The target is a protein from Bacillota containing a uroporphyrinogen decarboxylase (URO-D) domain.

Target sequence: MTNRERALNLLHFKPVDRLPAVHFGYWPELLVEWAEQGKIPAELSRGWGDGNDKDMELDKLIGWDYNWSHVHGPVMGLFPAFEKTVLEVLPDGTQRVQNSSGLIERMHPGVVSIPQEDDYLLKDREAFETLYKPKMQFSADRIDTEYWKKYNEEVYDKLDVPLGISLGSVLGDIRNMVSVIGMSYLMYDEDEDLFADIIDTYAEMQYRCVEAVLEAGARFDFGHFWEDICFNSGPLLSPAVFEELCARHYKRRCDLLRKYGIDLISLDCDGVTEKLQQTWLDNGVNILFPIEVGTWGDQFEPARNRFGTRQLGVGAMDKTALRKDKAAVDAELERIRRMVSLGGFIPCPDHRLMPGTKFELVQYYADEIKKIRP

Starting design: MDIEEAYEKADEQYEILQKDERYAGYSEGELLVLALLSVIWSHGDELTEEEIKEILRVAREIQEEEKRKR

Backbone model:
Amino acid sequence: MTNRERALNLLHFKPVDRLPAVHFGYWPELLVEWAEQGKIPAELSRGWGDGNDKDMELDKLIGWDYNWSHVHGPVMGLFPAFEKTVLEVLPDGTQRVQNSSGLIERMHPGVVSIPQEDDYLLKDREAFETLYKPKMQFSADRIDTEYWKKYNEEVYDKLDVPLGISLGSVLGDIRNMVSVIGMSYLMYDEDEDLFADIIDTYAEMQYRCVEAVLEAGARFDFGHFWEDICFNSGPLLSPAVFEELCARHYKRRCDLLRKYGIDLISLDCDGVTEKLQQTWLDNGVNILFPIEVGTWGDQFEPARNRFGTRQLGVGAMDKTALRKDKAAVDAELERIRRMVSLGGFIPCPDHRLMPGTKFELVQYYADEIKKIRP
Amino acid sequence: MDIEEAYEKADEQYEILQKDERYAGYSEGELLVLALLSVIWSHGDELTEEEIKEILRVAREIQEEEKRKR
Repeated sequence: MTNRERALNLLHFKPVDRLPAVHFGYWPELLVEWAEQGKIPAELSRGWGDGNDKDMELDKLIGWDYNWSHVHGPVMGLFPAFEKTVLEVLPDGTQRVQNSSGLIERMHPGVVSIPQEDDYLLKDREAFETLYKPKMQFSADRIDTEYWKKYNEEVYDKLDVPLGISLGSVLGDIRNMVSVIGMSYLMYDEDEDLFADIIDTYAEMQYRCVEAVLEAGARFDFGHFWEDICFNSGPLLSPAVFEELCARHYKRRCDLLRKYGIDLISLDCDGVTEKLQQTWLDNGVNILFPIEVGTWGDQFEPARNRFGTRQLGVGAMDKTALRKDKAAVDAELERIRRMVSLGGFIPCPDHRLMPGTKFELVQYYADEIKKIRP
Repeated sequence: MDIEEAYEKADEQYEILQKDERYAGYSEGELLVLALLSVIWSHGDELTEEEIKEILRVAREIQEEEKRKR
């Protein structure tokens, strides 16, 4: 049974020979840590990315079958992006950096944490119309037609992994342009149409990019959104605003994929997703990912109980077990068996693996998961 | 919910964030801003527009103070 067949069968409630060992990557600092420990060649700690040669080499070394974020797509972001610029270096060595989205972040080289979001360019209608809207337009330059003409023969047919098409981001990229603070201000902006106009403009460009790739005949096993619009307490906006401003954009891209025979659509969102799950599911997004585990507990079984077999999942393996010991991994493997028994589920770490993750425990987990005969 | 209950919820979230290693580089003020916004996200439907704007005003004020400390 191929890795592609195994993934498709699991998510369509069909028999498989074994579970796949699936991940969706690492913090860069972890790969450096493993290289310094002598666990991996130093070469693999530089230039790693989802689905690239170094990712596939790490898969062999660790025992993974594949990376769920092995996703291909056209240029779907701001085009051209803003130039990355170090604006200043503070006395403690912290750097203030304008990133490619126009967000200004603080990053400290010696501290492994989420970057602080200090400021942003997209403050009002004028900034939108003059700085952002021109970068949110569809153009043929976003589509590498020579690549897509060869994609089926050179990528899809050659790789024994499930391959996703990037569906972009309905809201998450906008969150990255303005920060969580700026997004909260946009929702209550005096210009009542501004937030919707930003969302609609960006979504139209992304839809046309996806359409162009599919019209070129490129084949994929699933669609994949990236959003990260939830927190440890729930979504970063009210579910009513989310439904009003975003639902149609999920539906439109999901309907497009189904027209091309792709009925599996995952969405990458960390945190507590419960309050957004109905909107996603009703508009065609049917795979929760990565189903983060925290003080709130498991999110997959409650979603399955609420929505039945419409709700699929990839994720839900508590990554913190891989920082502890074999007994913790064994307990997590036992917990995962319950979710596997529900069907329509592929276990995967619930987060990109963070520093402190023990290389041998990851190898152990990958070996043990492949022994499971669902 | 009233504004006092909202600030109690923010205090609870602040305590959670202080223990979260992913935010280890954040100052107390930066964590307070996230905690305040989290109340709007989770409980905004239970707040008046005036209460939401007041919480946003406080969050912005803390954010600006944190910028001045650098």

The starting design is a 70-residue, three-helix minibinder. Its second helix lays Val33, Leu37 and Trp41 against a target surface formed by Val180, Ile181, Phe231 and Leu236. Its third helix covers the target's Tyr185 and Tyr188, while the loop after its first helix runs along target residues Ile114 to Gln116. Below, residues numbered up to 70 belong to the binder, and all higher numbers to the target.

All structures and binding outcomes here are computed predictions, not measurements. Each round mutates the parent, the best design so far.

## Round 1: positions 56 and 70

Leu56→Gln replaces a residue packed on the target's Tyr185 and Tyr188. Arg70→Ile removes a salt bridge to Asp118, along with a positive charge near Arg96 and Arg106.

The pair is predicted to be tolerated, and the parent stays. Gln56 gives up Tyr188 but keeps Tyr185 and hydrogen-bonds to the Ser184 backbone, while Ile70 packs on Leu90 and Arg106. Gains and losses may roughly cancel.

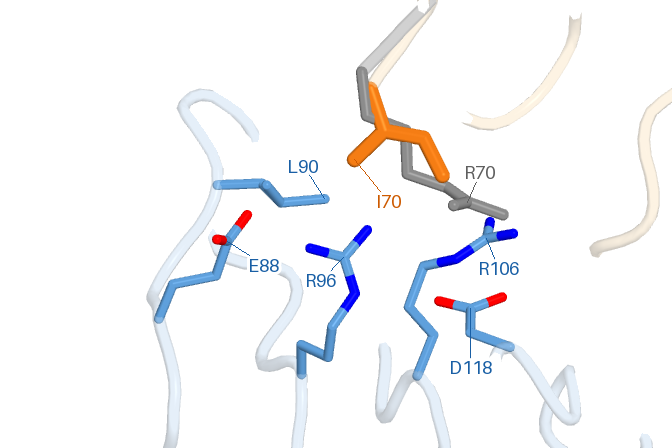
Arg70→Ile near Leu90, Arg106 and Asp118, with the old side chain gray, the new one orange and target residues blue. Each close-up shows one of several predicted models, with close polar atoms joined by dashes; the text follows the consensus of the predictions, so the two can differ.

## Round 2: positions 41 and 56

Trp41→Asn shrinks a residue that packs on Val180, Phe231 and Leu236 and hydrogen-bonds to Ser184 and the Leu236 backbone. Leu56→Thr shortens the side chain on the two target tyrosines.

These mutations are expected to hurt and are dropped. Asn41 keeps both hydrogen bonds but loses Val180 and Phe231, and Thr56 loses Tyr188. Since losing Tyr188 was tolerated in round 1, the missing tryptophan ring is the likelier cause.

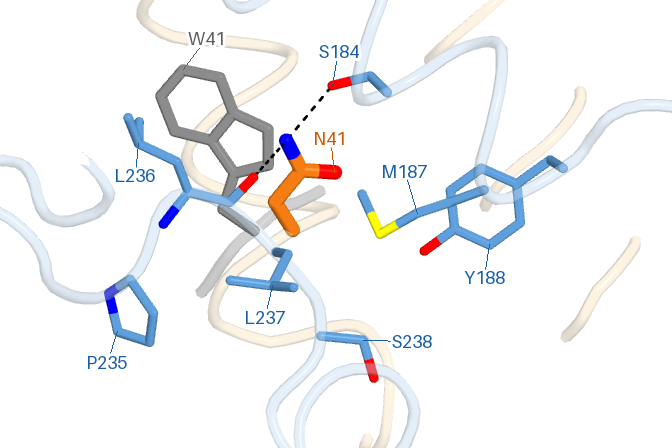
Trp41→Asn beside the target's Ser184, Leu236 and Leu237.

## Round 3: positions 38 and 56

Ser38→Thr adds a methyl group at a contact with Phe231, and Leu56→Val trims the side chain against Tyr185 and Tyr188.

Both together are predicted to be tolerated, without displacing the parent. Each new residue keeps its predecessor's partners, which probably explains the similar result.

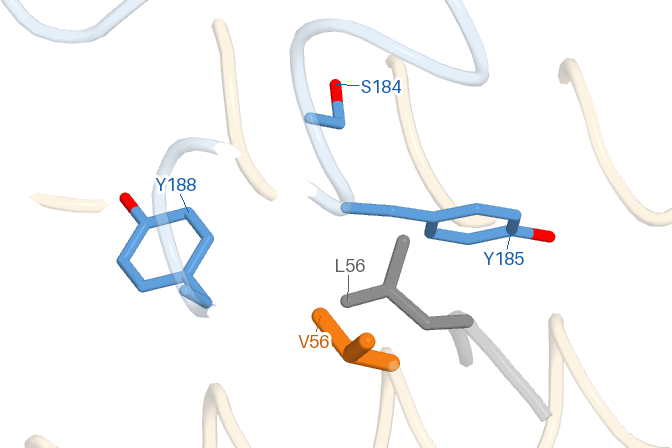
Leu56→Val with the target's Ser184, Tyr185 and Tyr188.

## Round 4: positions 25 and 38

Gly25→Leu adds a side chain to a loop residue whose backbone hydrogen-bonds to Gln116. Ser38→Trp puts a large ring where serine touches Phe231.

The changes are expected neither to help nor to hurt, so the parent remains. Leu25 keeps the backbone bond and packs on His108, Val111 and Ser113. Trp38 exchanges Phe231 for a hydrogen bond to Ser233. Lost salt bridges from the binder's Glu21 and Arg22 may offset the added packing.

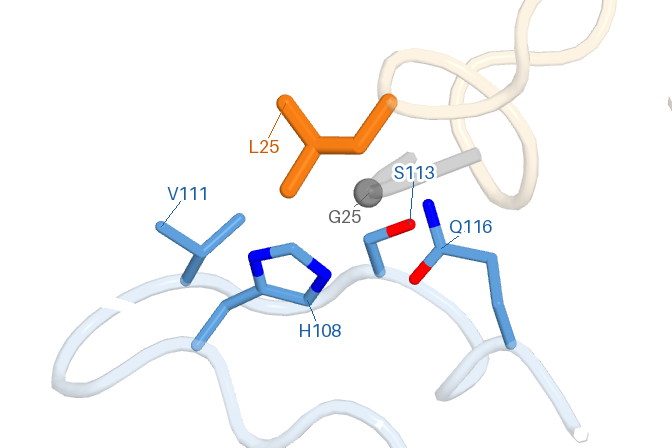
Gly25→Leu among the target's His108, Val111, Ser113 and Gln116.

## Round 5: positions 25 and 60

Gly25→Asn places a polar side chain at that backbone contact with Gln116. Arg60→Lys keeps a positive charge on a residue packed against Tyr185.

This combination is predicted to be advantageous and becomes the parent. Asn25 retains the backbone bond, touches His108 and hydrogen-bonds to Ser113, while Lys60 still packs on Tyr185. Elsewhere, Glu30 and Asp45 gain hydrogen bonds to Gln116 and Ser238, though the same two salt bridges disappear. An amide may suit this partly polar patch better than leucine, but neither mutation is tested alone.

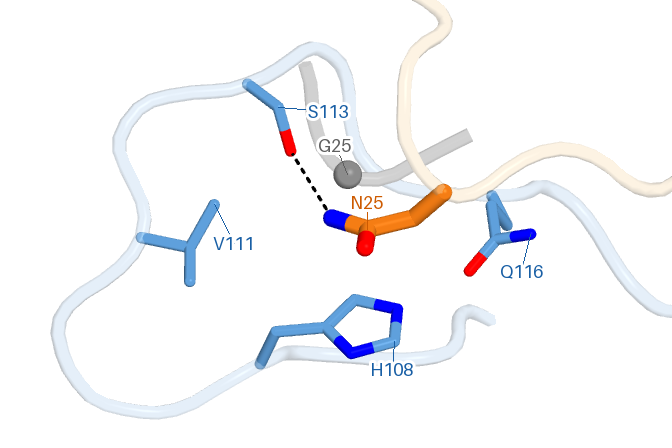
Gly25→Asn next to the target's His108, Ser113 and Gln116.

## Round 6: positions 22 and 40

Arg22→Ser alters a residue that packs on Ile114 and shares a backbone hydrogen bond with it. Ile40→Tyr enlarges a contact with Tyr188.

The predicted effect is damaging, and neither is kept. Ser22 only grazes Ile114. Tyr40 reaches Ser184 and Met187 as well as Tyr188, but neighboring Trp41 loses Leu237. Either a loosened loop or crowding around the tryptophan could be responsible.

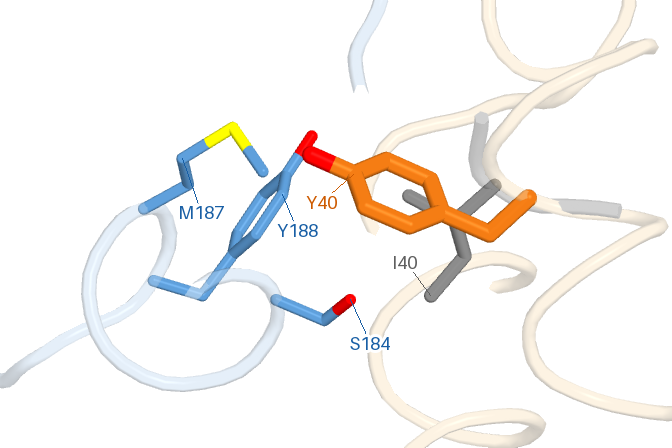
Ile40→Tyr against the target's Ser184, Met187 and Tyr188.

## Round 7: positions 41 and 45

Trp41→Ala removes the ring that contacts Val180, Ser184, Phe231, Leu236 and Leu237. Asp45→Asn neutralizes a hydrogen-bond partner of Ser238.

The double mutation is expected to hurt, leaving the parent in place. Ala41 keeps only its packing on the two leucines, and Asn45 merely brushes Ser238 and Ala240. Together with round 2, this suggests that position 41 needs bulk, although the lost bond at 45 may contribute.

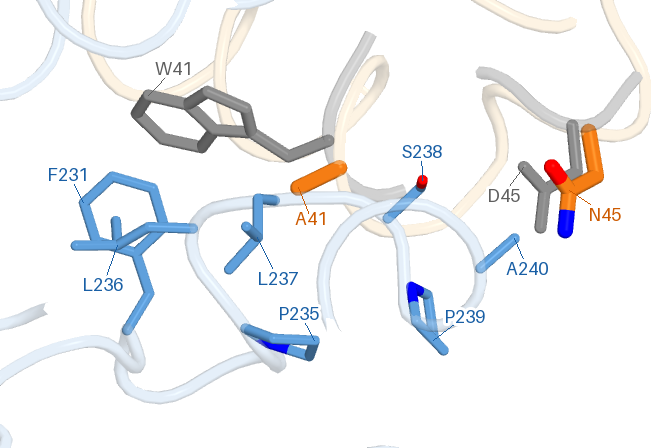
Trp41→Ala and Asp45→Asn along the target's Phe231 and Pro235 to Ala240.

## Round 8: positions 17 and 59

Leu17→Gln and Ala59→Gly change residues in marginal contact with Phe231 and Tyr185, respectively.

They are predicted to be damaging and are discarded. Gln17 has no lasting target contact, Gly59 still skims Tyr185, and Glu30 loses its bond to Gln116. These small shifts explain little, though glycine may destabilize the third helix.

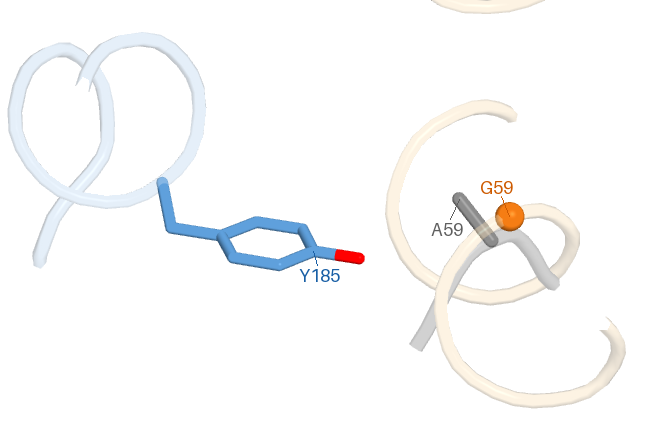
Ala59→Gly opposite the target's Tyr185.

## Round 9: positions 20 and 60

Asp20→Pro changes a loop residue that lightly touches Asn232. Lys60→Glu reverses the charge of a side chain lying on Tyr185.

This pair is expected to hurt, so the parent stands. Pro20 makes no stable contact, Glu60 hardly reaches Tyr185, and the Glu30 bond to Gln116 is lost. Arginine and lysine both cover the tyrosine, plausibly because they are longer and suit an aromatic face. Proline may also distort the loop.

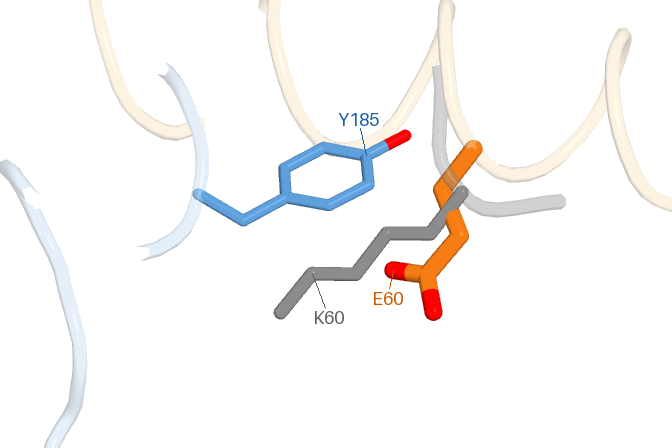
Lys60→Glu beside the target's Tyr185.

## Round 10: positions 42 and 59

Ser42→Val replaces a residue that in this parent only grazes Ser233 and Lys275. Ala59→Ser adds a hydroxyl at the edge of Tyr185.

The mutations are expected to help, and both are carried forward. Val42 packs on Phe231 and Ser233, and its backbone hydrogen-bonds to Lys275. Ser59 hydrogen-bonds to Tyr185. Two marginal contacts become definite ones, so either or both may supply the gain.

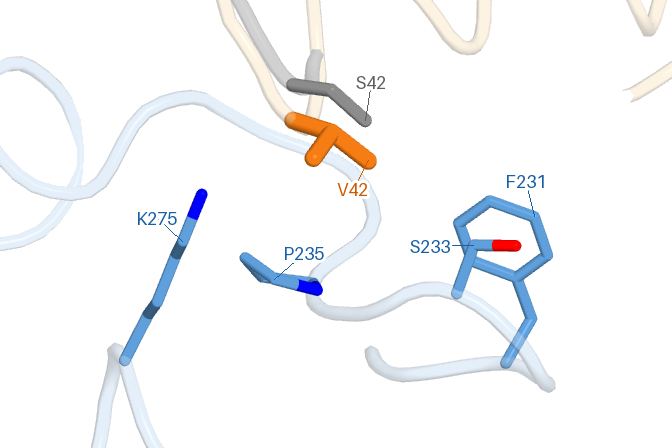
Ser42→Val near the target's Phe231, Ser233 and Lys275.

## Round 11: positions 30 and 33

Glu30→Gln neutralizes a residue that forms a salt bridge with Arg106 and a hydrogen bond with Gln116, but lies near the like-charged Asp118. Val33→Thr adds polarity against Ile181.

The exchange is predicted to be tolerated but is not adopted. Gln30 keeps the hydrogen bond and Thr33 keeps the packing. Removing an attraction and a repulsion together may leave the balance unchanged.

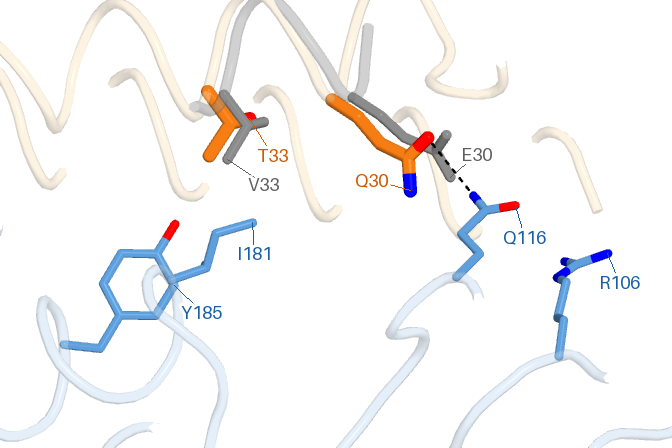
Glu30→Gln and Val33→Thr with the target's Arg106, Gln116, Ile181 and Tyr185.

## Round 12: positions 25 and 52

Asn25→Gly removes the side chain resting on His108. Ile52→His puts a polar ring at a contact with Tyr188.

Predicted to be damaging, the pair is set aside. Gly25 retains only its backbone bond to Gln116, while His52 still packs on Tyr188. The result fits a useful role for Asn25, but histidine could also be a poorer partner for the tyrosine.

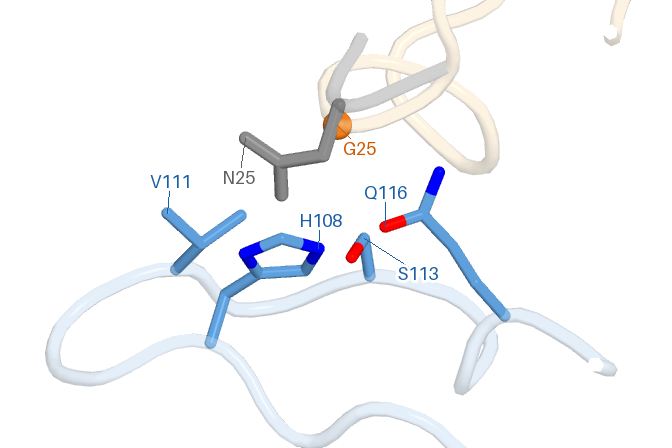
Asn25→Gly by the target's His108, Ser113 and Gln116.

## Round 13: positions 56 and 63

Leu56→Ile reshapes the side chain on Tyr185 and Tyr188. Gln63→Asn shortens a residue hydrogen-bonded to Tyr185.

These changes are predicted to be advantageous and give a new parent. Ile56 keeps both tyrosines, whereas Asn63 loses the bond and only skims Ile181 and Tyr185. Meanwhile, Leu37 gains packing on Tyr185 and Ser59 adds a backbone hydrogen bond to it. The helices may settle better around this tyrosine, although the mutated residues' own contacts do not explain the gain.

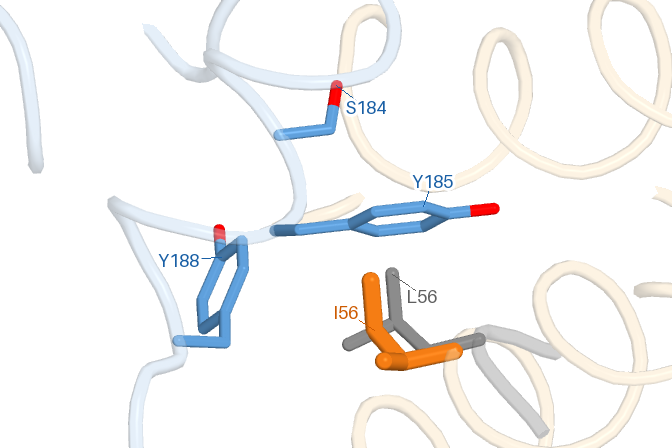
Leu56→Ile facing the target's Ser184, Tyr185 and Tyr188.

## Round 14: positions 2 and 13

Asp2→Thr changes a residue with no persistent target contact. Gln13→Met replaces one that lightly touches Phe231, Asn232 and Ser233.

The pair is predicted to be tolerated, and the parent is retained. Thr2 also lacks a steady partner, and Met13 packs on Phe231, apparently adding too little to matter.

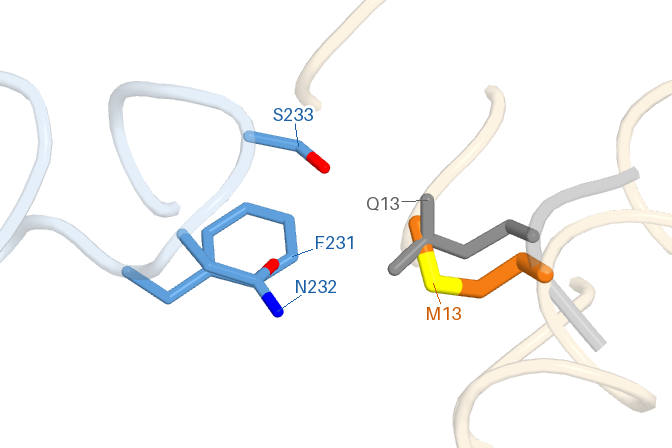
Gln13→Met near the target's Phe231, Asn232 and Ser233.

## The resulting design

The best design comes from round 13 and carries Gly25→Asn, Ser42→Val, Leu56→Ile, Ala59→Ser, Arg60→Lys and Gln63→Asn. It is predicted to bind far better than the start, with a confidently modelled interface.

Final sequence: MDIEEAYEKADEQYEILQKDERYANYSEGELLVLALLSVIWVHGDELTEEEIKEIIRVSKEINEEEKRKR

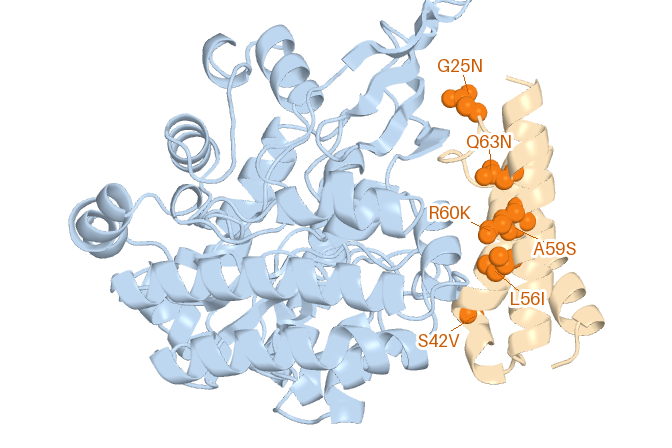
The whole final complex, with the target pale blue, the binder pale orange and side chains that differ from the start as orange spheres.

## What the predictions favor

The predictions favor a largely nonpolar second helix, with Val33, Leu34 and Leu37 on the target's Ile181 and Val42 on Phe231. At its center, Trp41 combines broad packing with hydrogen bonds to Ser184 and the Leu236 backbone. The target's Tyr185 and Tyr188 suit aliphatic side chains at binder positions 40, 52 and 56, supported by a small hydroxyl at 59 and a long, positive side chain at 60.

Around this core, the favored design has Asn25 in the loop, Asp45 bonded to Ser238, and a residue at 30 that can hydrogen-bond to Gln116. Positions 2, 13, 38 and 70 appear more permissive.

The clearest thing to avoid is shrinking Trp41. Glycine at 59, glutamate at 60, proline at 20 and shortening Arg22 also warrant caution. Because every round pairs two mutations, these preferences remain inferences about the individual positions.